# A minibinder on the helical face of sigma-70

The binder covered a helical surface of RNA polymerase subunit sigma-70, where exposed leucine, methionine and phenylalanine side chains lay among glutamines and charged residues, with a loop alongside. The sequence used may represent a single domain of the protein.

Target: MVEITTEEIGYMKKILECYYFAQDQQQKELRHALELQILLEQECKVSGMPYDSYGNGCSVSFPEGSYLQQLSIEIATHDVDAKRWMQKFKGLDKTHKINYRLNRLPKDQKETLLSVYRRGISVYKLAEKAGISTQAYHDRINTAIRHMLEVE

Starting binder, 93 residues: MSKIEKLLDEFEEIVKEIEGEDSAKDGAKFQIKGMRRIVKFGDLSKNAYYFLLGKVKVGFEYVEDDADSKQLKKLEKINEEMIAELNKKIKEA

All structures here were computed, so every effect on binding is a prediction rather than a measurement.

The binder's second helix ran along the target from Gln23 to Glu41, and its third lay mainly against the target's Ile75 to Lys90. Each variant was built on the best design so far and compared with it.

## The start of the second helix

D22E/S23F changed the binder's Asp22, which had no lasting partner, and Ser23, which rested against target Gln23 and Phe89. With these swaps, the design ended up a weaker binder in the prediction. Glu22 stayed free, while Phe23 kept serine's partners and added target Gln27 and a backbone hydrogen bond to Gln26. These contacts did not explain the decline.

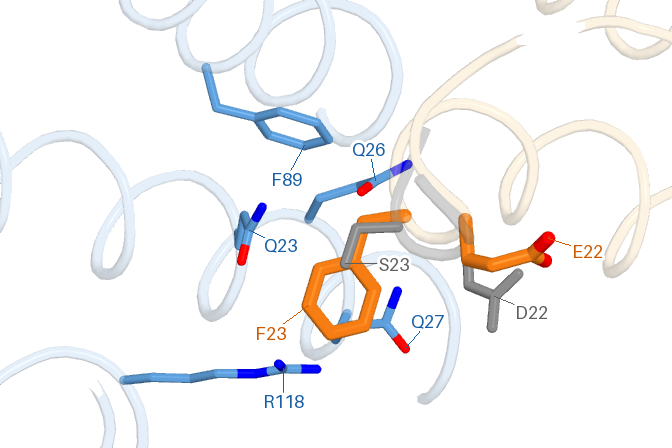
D22E/S23F near target Gln23, Gln26, Gln27 and Phe89, with old side chains gray, new ones orange and target residues blue. These views use one predicted model apiece and draw its polar contacts as dashes; a bond that most other predictions lack is treated as absent in the text.

S23F/Q31F paired the same serine swap with replacement of binder Gln31, which hydrogen-bonded to target Asp79. Predicted engagement of the target waned sharply. The binder could not be placed reliably, perhaps partly because phenylalanine cannot offer a carboxylate the hydrogen bond that glutamine can.

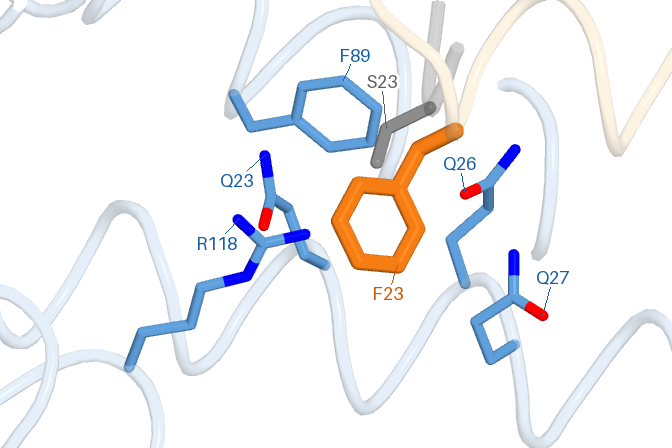
S23F beside target Gln23, Gln26, Gln27 and Phe89.

D26T/G27L altered binder Asp26, hydrogen-bonded to target Gln27, and Gly27, which grazed target Gln26 and Leu30. Once they were introduced, the modelled interaction weakened greatly. No dependable arrangement emerged; leucine may have crowded a spot where glycine let the helices approach closely.

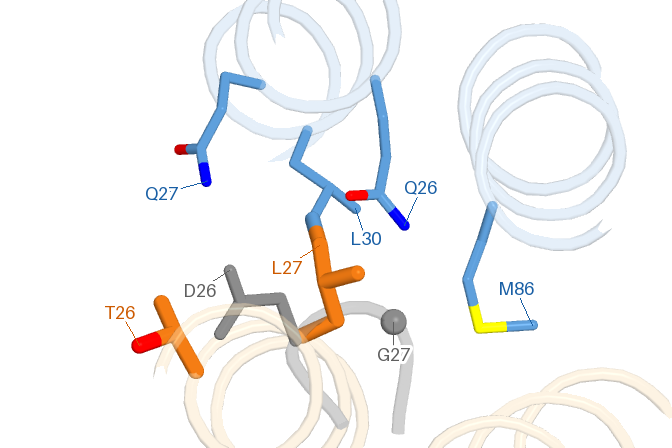
D26T/G27L beside target Gln26, Gln27, Leu30 and Met86.

## The connecting loop and the two helical faces

S45P/V58I changed Ser45, in the binder's connecting loop and without a steady partner, and third-helix Val58, which lay against target Asp79. The computed call was better, and both swaps were carried forward. Pro45 made no steady contact and Ile58 still met Asp79. Proline may have stiffened the loop, or isoleucine filled space better, but the contacts did not settle it.

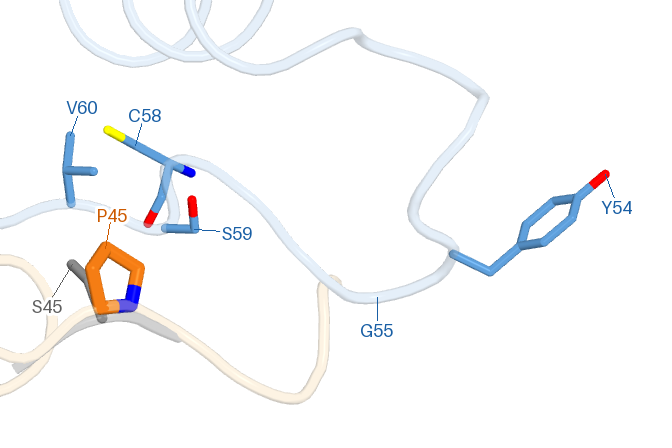
S45P near target Tyr54, Gly55, Cys58, Ser59 and Val60.

Q31F/G34F replaced binder Gln31, the partner of target Asp79, and Gly34, whose backbone hydrogen-bonded to target Gln37. The predicted outcome was a strongly destabilized complex. Its geometry was uncertain, but two rings in the middle of the second helix plausibly held it away from the target.

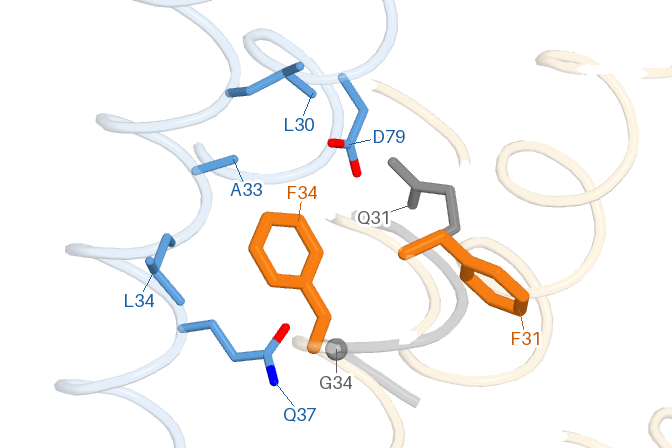
Q31F/G34F facing target Leu30, Ala33, Leu34, Gln37 and Asp79.

N47Q/Y62G changed both ends of the binder's third helix. Asn47 touched target Phe62, while Tyr62 lay against target Ala82, Lys83 and Met86 and hydrogen-bonded to the backbone of Asp79 and Lys83. The swaps left a much weaker predicted binder. Gln47 lost steady contact, Gly62 made only a backbone hydrogen bond to target Lys90, and the binder shifted, drawing its Ser23 off target Gln26 and Phe89. Losing the ring probably removed a support, though either swap could have contributed.

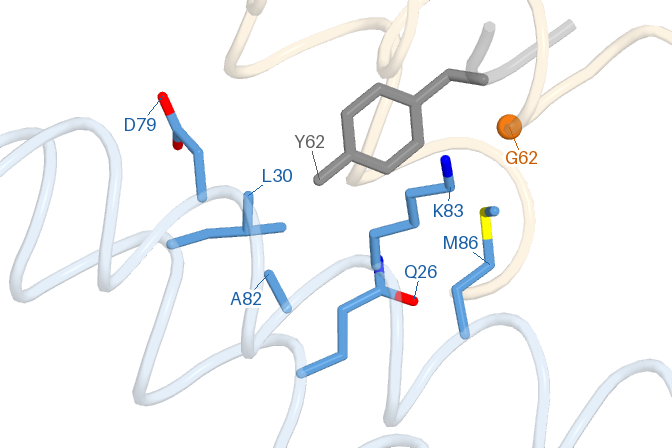
Y62G opposite target Asp79, Ala82, Lys83 and Met86.

Q31R/R37Q altered binder Gln31, bonded to target Asp79, and Arg37, which leaned on target Ile38 and formed a salt bridge with Glu41. Modelled engagement fell steeply, leaving no trustworthy placement. Although arginine could in principle pair with Asp79, it may have been too long here, and glutamine at 37 could not preserve the charge pair.

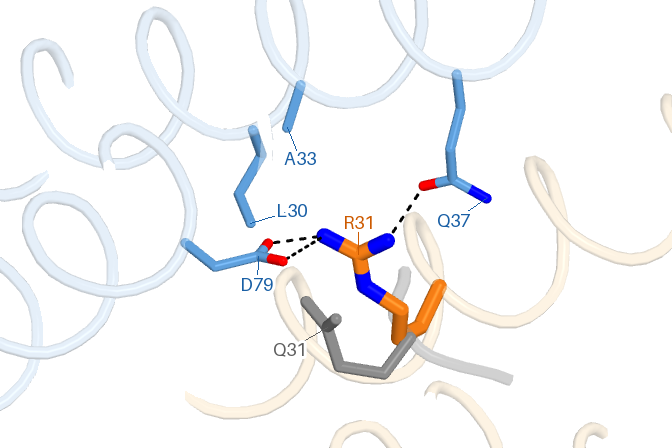
Q31R near target Leu30, Ala33, Gln37 and Asp79.

F51I/D66T replaced two third-helix residues: Phe51, against target Gln37 and Ile75, and Asp66, salt-bridged to target Lys90. With both introduced, the predicted interaction weakened severely. The new contacts were unresolved. The lost charge may have mattered, as may adding two beta-branched residues, which fork close to the backbone and can fit awkwardly in helices.

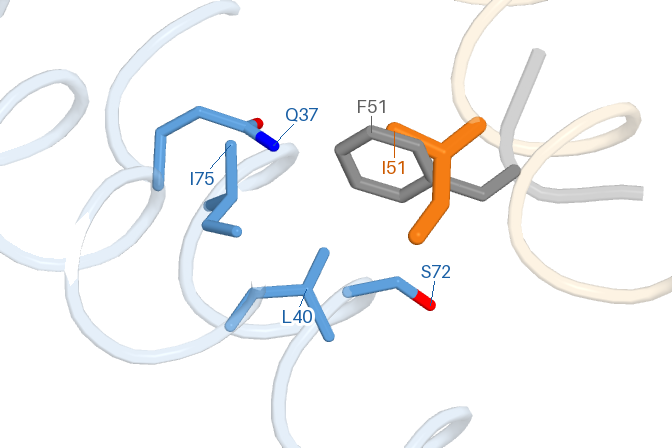
F51I beside target Gln37, Leu40, Ser72 and Ile75.

D43N/A48L/F51L changed that same Phe51 along with the binder's loop Asp43 and third-helix Ala48, neither steadily touching the target. The predicted call was better, and all three were kept. Leu48 reached target Leu40, Tyr51 and Phe62, Leu51 settled against target Ile75 and Ala76, and Asn43 brushed the target loop. Binder Phe41 and Leu44 also met target Tyr51. The added nonpolar packing likely outweighed losses elsewhere, including binder Asp26's hydrogen bond.

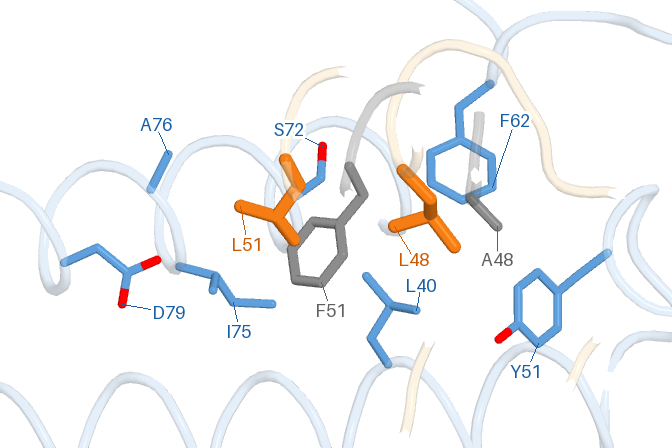
A48L/F51L among target Leu40, Tyr51, Phe62, Ile75 and Ala76.

## The patches around target Phe89 and Glu41

E21Y/Y62I altered binder loop residue Glu21, which hydrogen-bonded to target Tyr19 and Gln23 and touched Phe89, and binder Tyr62, against target Lys83 and Met86. The computed outcome was a less stable complex. Tyr21 met target Phe89, Lys90 and Asp93, hydrogen-bonding to Asp93 in place of the old partners. Ile62 kept Met86 and bonded through its backbone to Lys90, but lost Lys83, a possible cause of the decline.

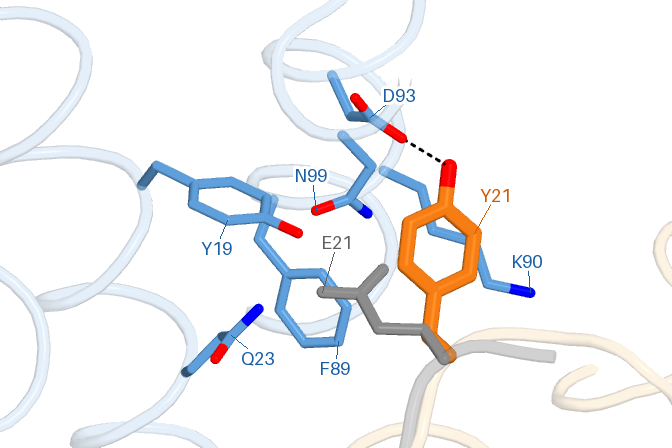
E21Y near target Tyr19, Gln23, Phe89, Lys90 and Asp93.

K33M/I38Q changed second-helix Lys33 and Ile38, which touched target Leu34 and Gln37 respectively. The variant was predicted to bind much like the best design so far, and was not kept. Met33 retained Leu34, suggesting that a long side chain sufficed without charge, while Gln38 only skimmed the target.

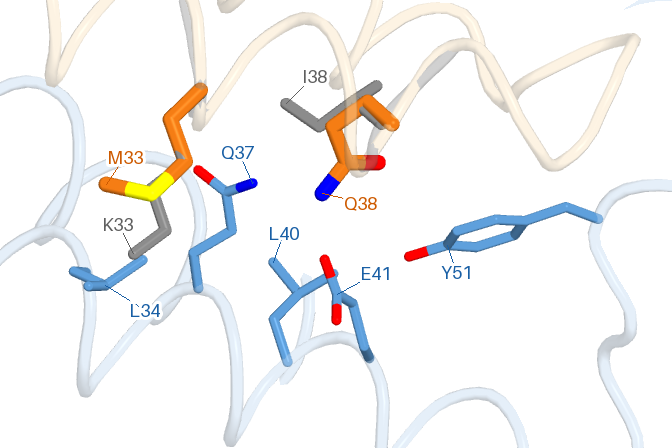
K33M/I38Q beside target Leu34, Gln37, Leu40 and Glu41.

E21Q/I58V removed the charge of binder Glu21, beside target Tyr19, Gln23 and Phe89, and shortened Ile58, which by then spanned target Asp79, Val80 and Lys83. Predicted engagement waned. Gln21 traded the hydrogen bond with Gln23 for one with target Asp93, and Val58 touched only Lys83. Together with the earlier V58I result, this suggested that isoleucine's extra carbon helped, though neither variant isolated it.

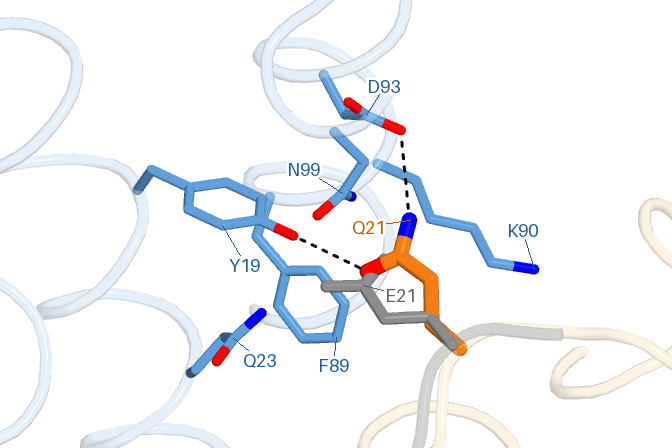
E21Q near target Tyr19, Gln23, Phe89 and Asp93.

## The target loop and the rims of the interface

P45V/L48I/D65Q changed binder Pro45 and Leu48, both then against target Tyr51 and Phe62, with Leu48 also reaching Leu40, and binder Asp65, which grazed target Lys90. Once they were introduced, the modelled interaction persisted about unaltered, and they were set aside. Val45 met target Val60 and Phe62, while Ile48 kept only Phe62. A new salt bridge from binder Glu21 to Lys90 may have offset the reduced packing.

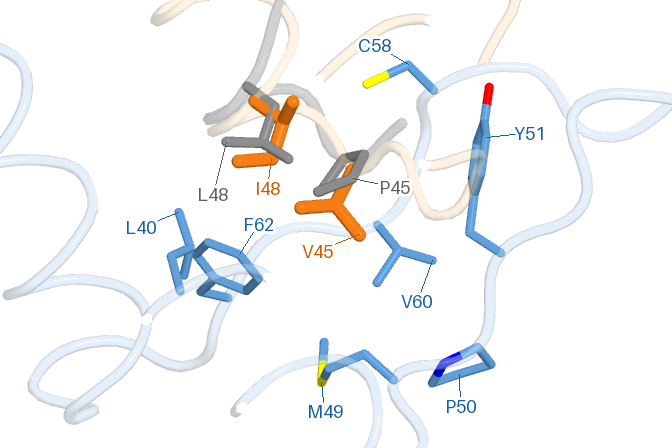
P45V/L48I beside target Leu40, Tyr51, Val60 and Phe62.

E61W/Y62L replaced binder Glu61, salt-bridged to target Lys83, and Tyr62, which hydrogen-bonded to that lysine's backbone. The computed call was far worse. Trp61 lay across target Lys83, Met86 and Gln87, while Leu62 touched Met86 and made a backbone hydrogen bond to Lys90. Nonpolar bulk apparently could not replace the polar links to Lys83.

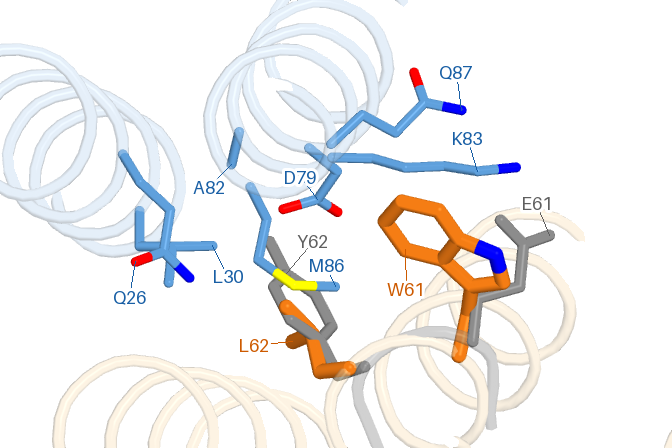
E61W/Y62L facing target Lys83, Met86 and Gln87.

G34A/P45S altered binder Gly34, bonded through its backbone to target Gln37, and Pro45, against target Tyr51 and Phe62. The predicted outcome was essentially unchanged stability, and neither swap was retained. Ala34 preserved the hydrogen bond, so a methyl group seemed to fit. Ser45 kept only Phe62, and small gains along the second helix may have balanced losses around Tyr51.

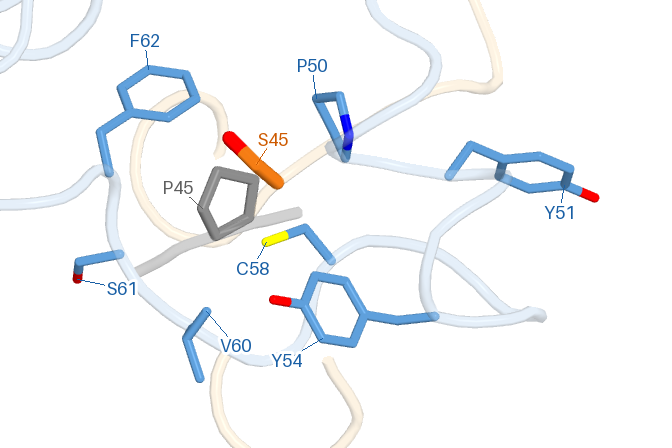
P45S near target Pro50, Tyr51, Val60 and Phe62.

E21L/I38L replaced binder Glu21, with its hydrogen bonds to target Tyr19 and Gln23, and Ile38, against target Gln37. The swaps yielded a stronger predicted binder and were carried forward. Leu21 nestled against target Phe89, Asp93 and Asn99, and Leu38 kept Gln37. Binder Ala24 also reached Phe89, while binder Phe41 and Pro45 met target Met49 as contacts with Tyr51 receded. Covering Phe89 without a negative charge near Asp93 may have helped, although uncharged Tyr21 and Gln21 had appeared in poorer variants, so leucine's shape or the accompanying swaps presumably mattered.

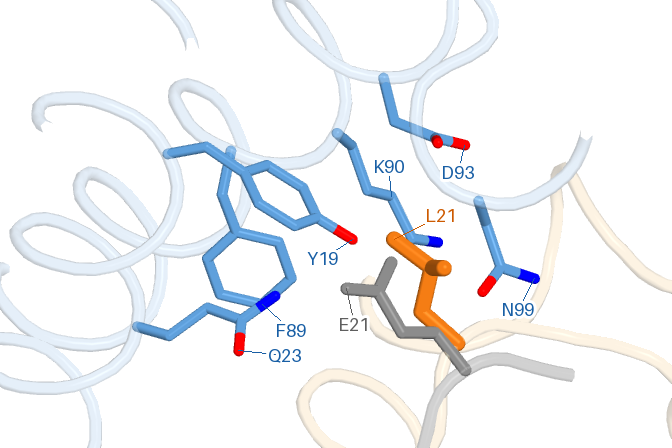
E21L beside target Phe89, Asp93 and Asn99.

L38E/F41S changed second-helix Leu38, against target Gln37, and Phe41, against target Glu41, Lys45 and Met49. Modelled engagement waned. Glu38 hydrogen-bonded to Gln37 but sat near the similarly charged Glu41, while Ser41 touched only target Tyr51. Charge repulsion and the loss of the ring were both plausible costs.

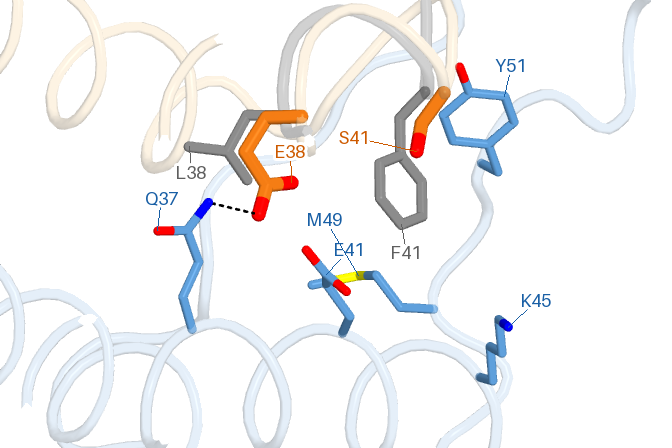
L38E/F41S near target Gln37, Glu41, Lys45, Met49 and Tyr51.

## The interface as a whole

The best design overall carried E21L/I38L/D43N/S45P/A48L/F51L/V58I. It was predicted to bind far better than the start, with a confidently modelled interface.

Final binder: MSKIEKLLDEFEEIVKEIEGLDSAKDGAKFQIKGMRRLVKFGNLPKNLYYLLLGKVKIGFEYVEDDADSKQLKKLEKINEEMIAELNKKIKEA

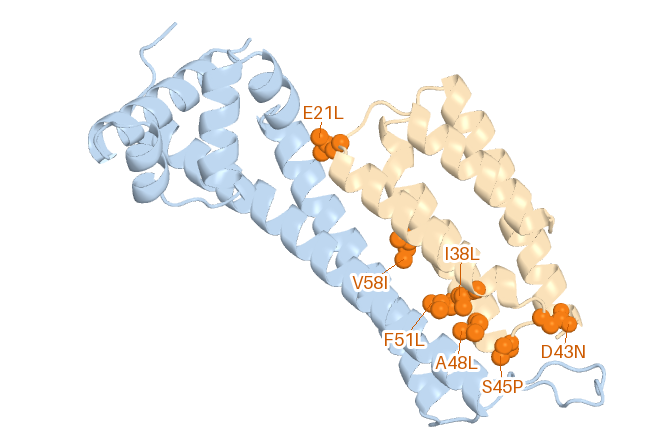
The final complex, with the target pale blue, the binder pale orange and side chains that differ from the start as orange spheres.

The predictions favored medium-sized nonpolar side chains on the binder: Leu21 against target Phe89, Leu48 against target Leu40 and Phe62, Leu51 against target Ile75 and Ala76, and Ile58 against target Val80 and its neighbors. They also favored keeping the binder's aromatic Phe41 and Tyr62 and its polar links, from Gln31 and Lys55 to target Asp79, Arg37 to target Glu41, Glu61 to target Lys83, and Asp66 to target Lys90. Binder positions 33 and 45 appeared more forgiving.

The models disfavored variants with bulky residues at binder positions 23, 27 or 34, an acid at 38, or a replacement for Gln31 or Tyr62. Because the swaps came in groups, these preferences remained inferences, but together they favored adding nonpolar packing while preserving the salt bridges and keeping side chains small where the helices approached closely.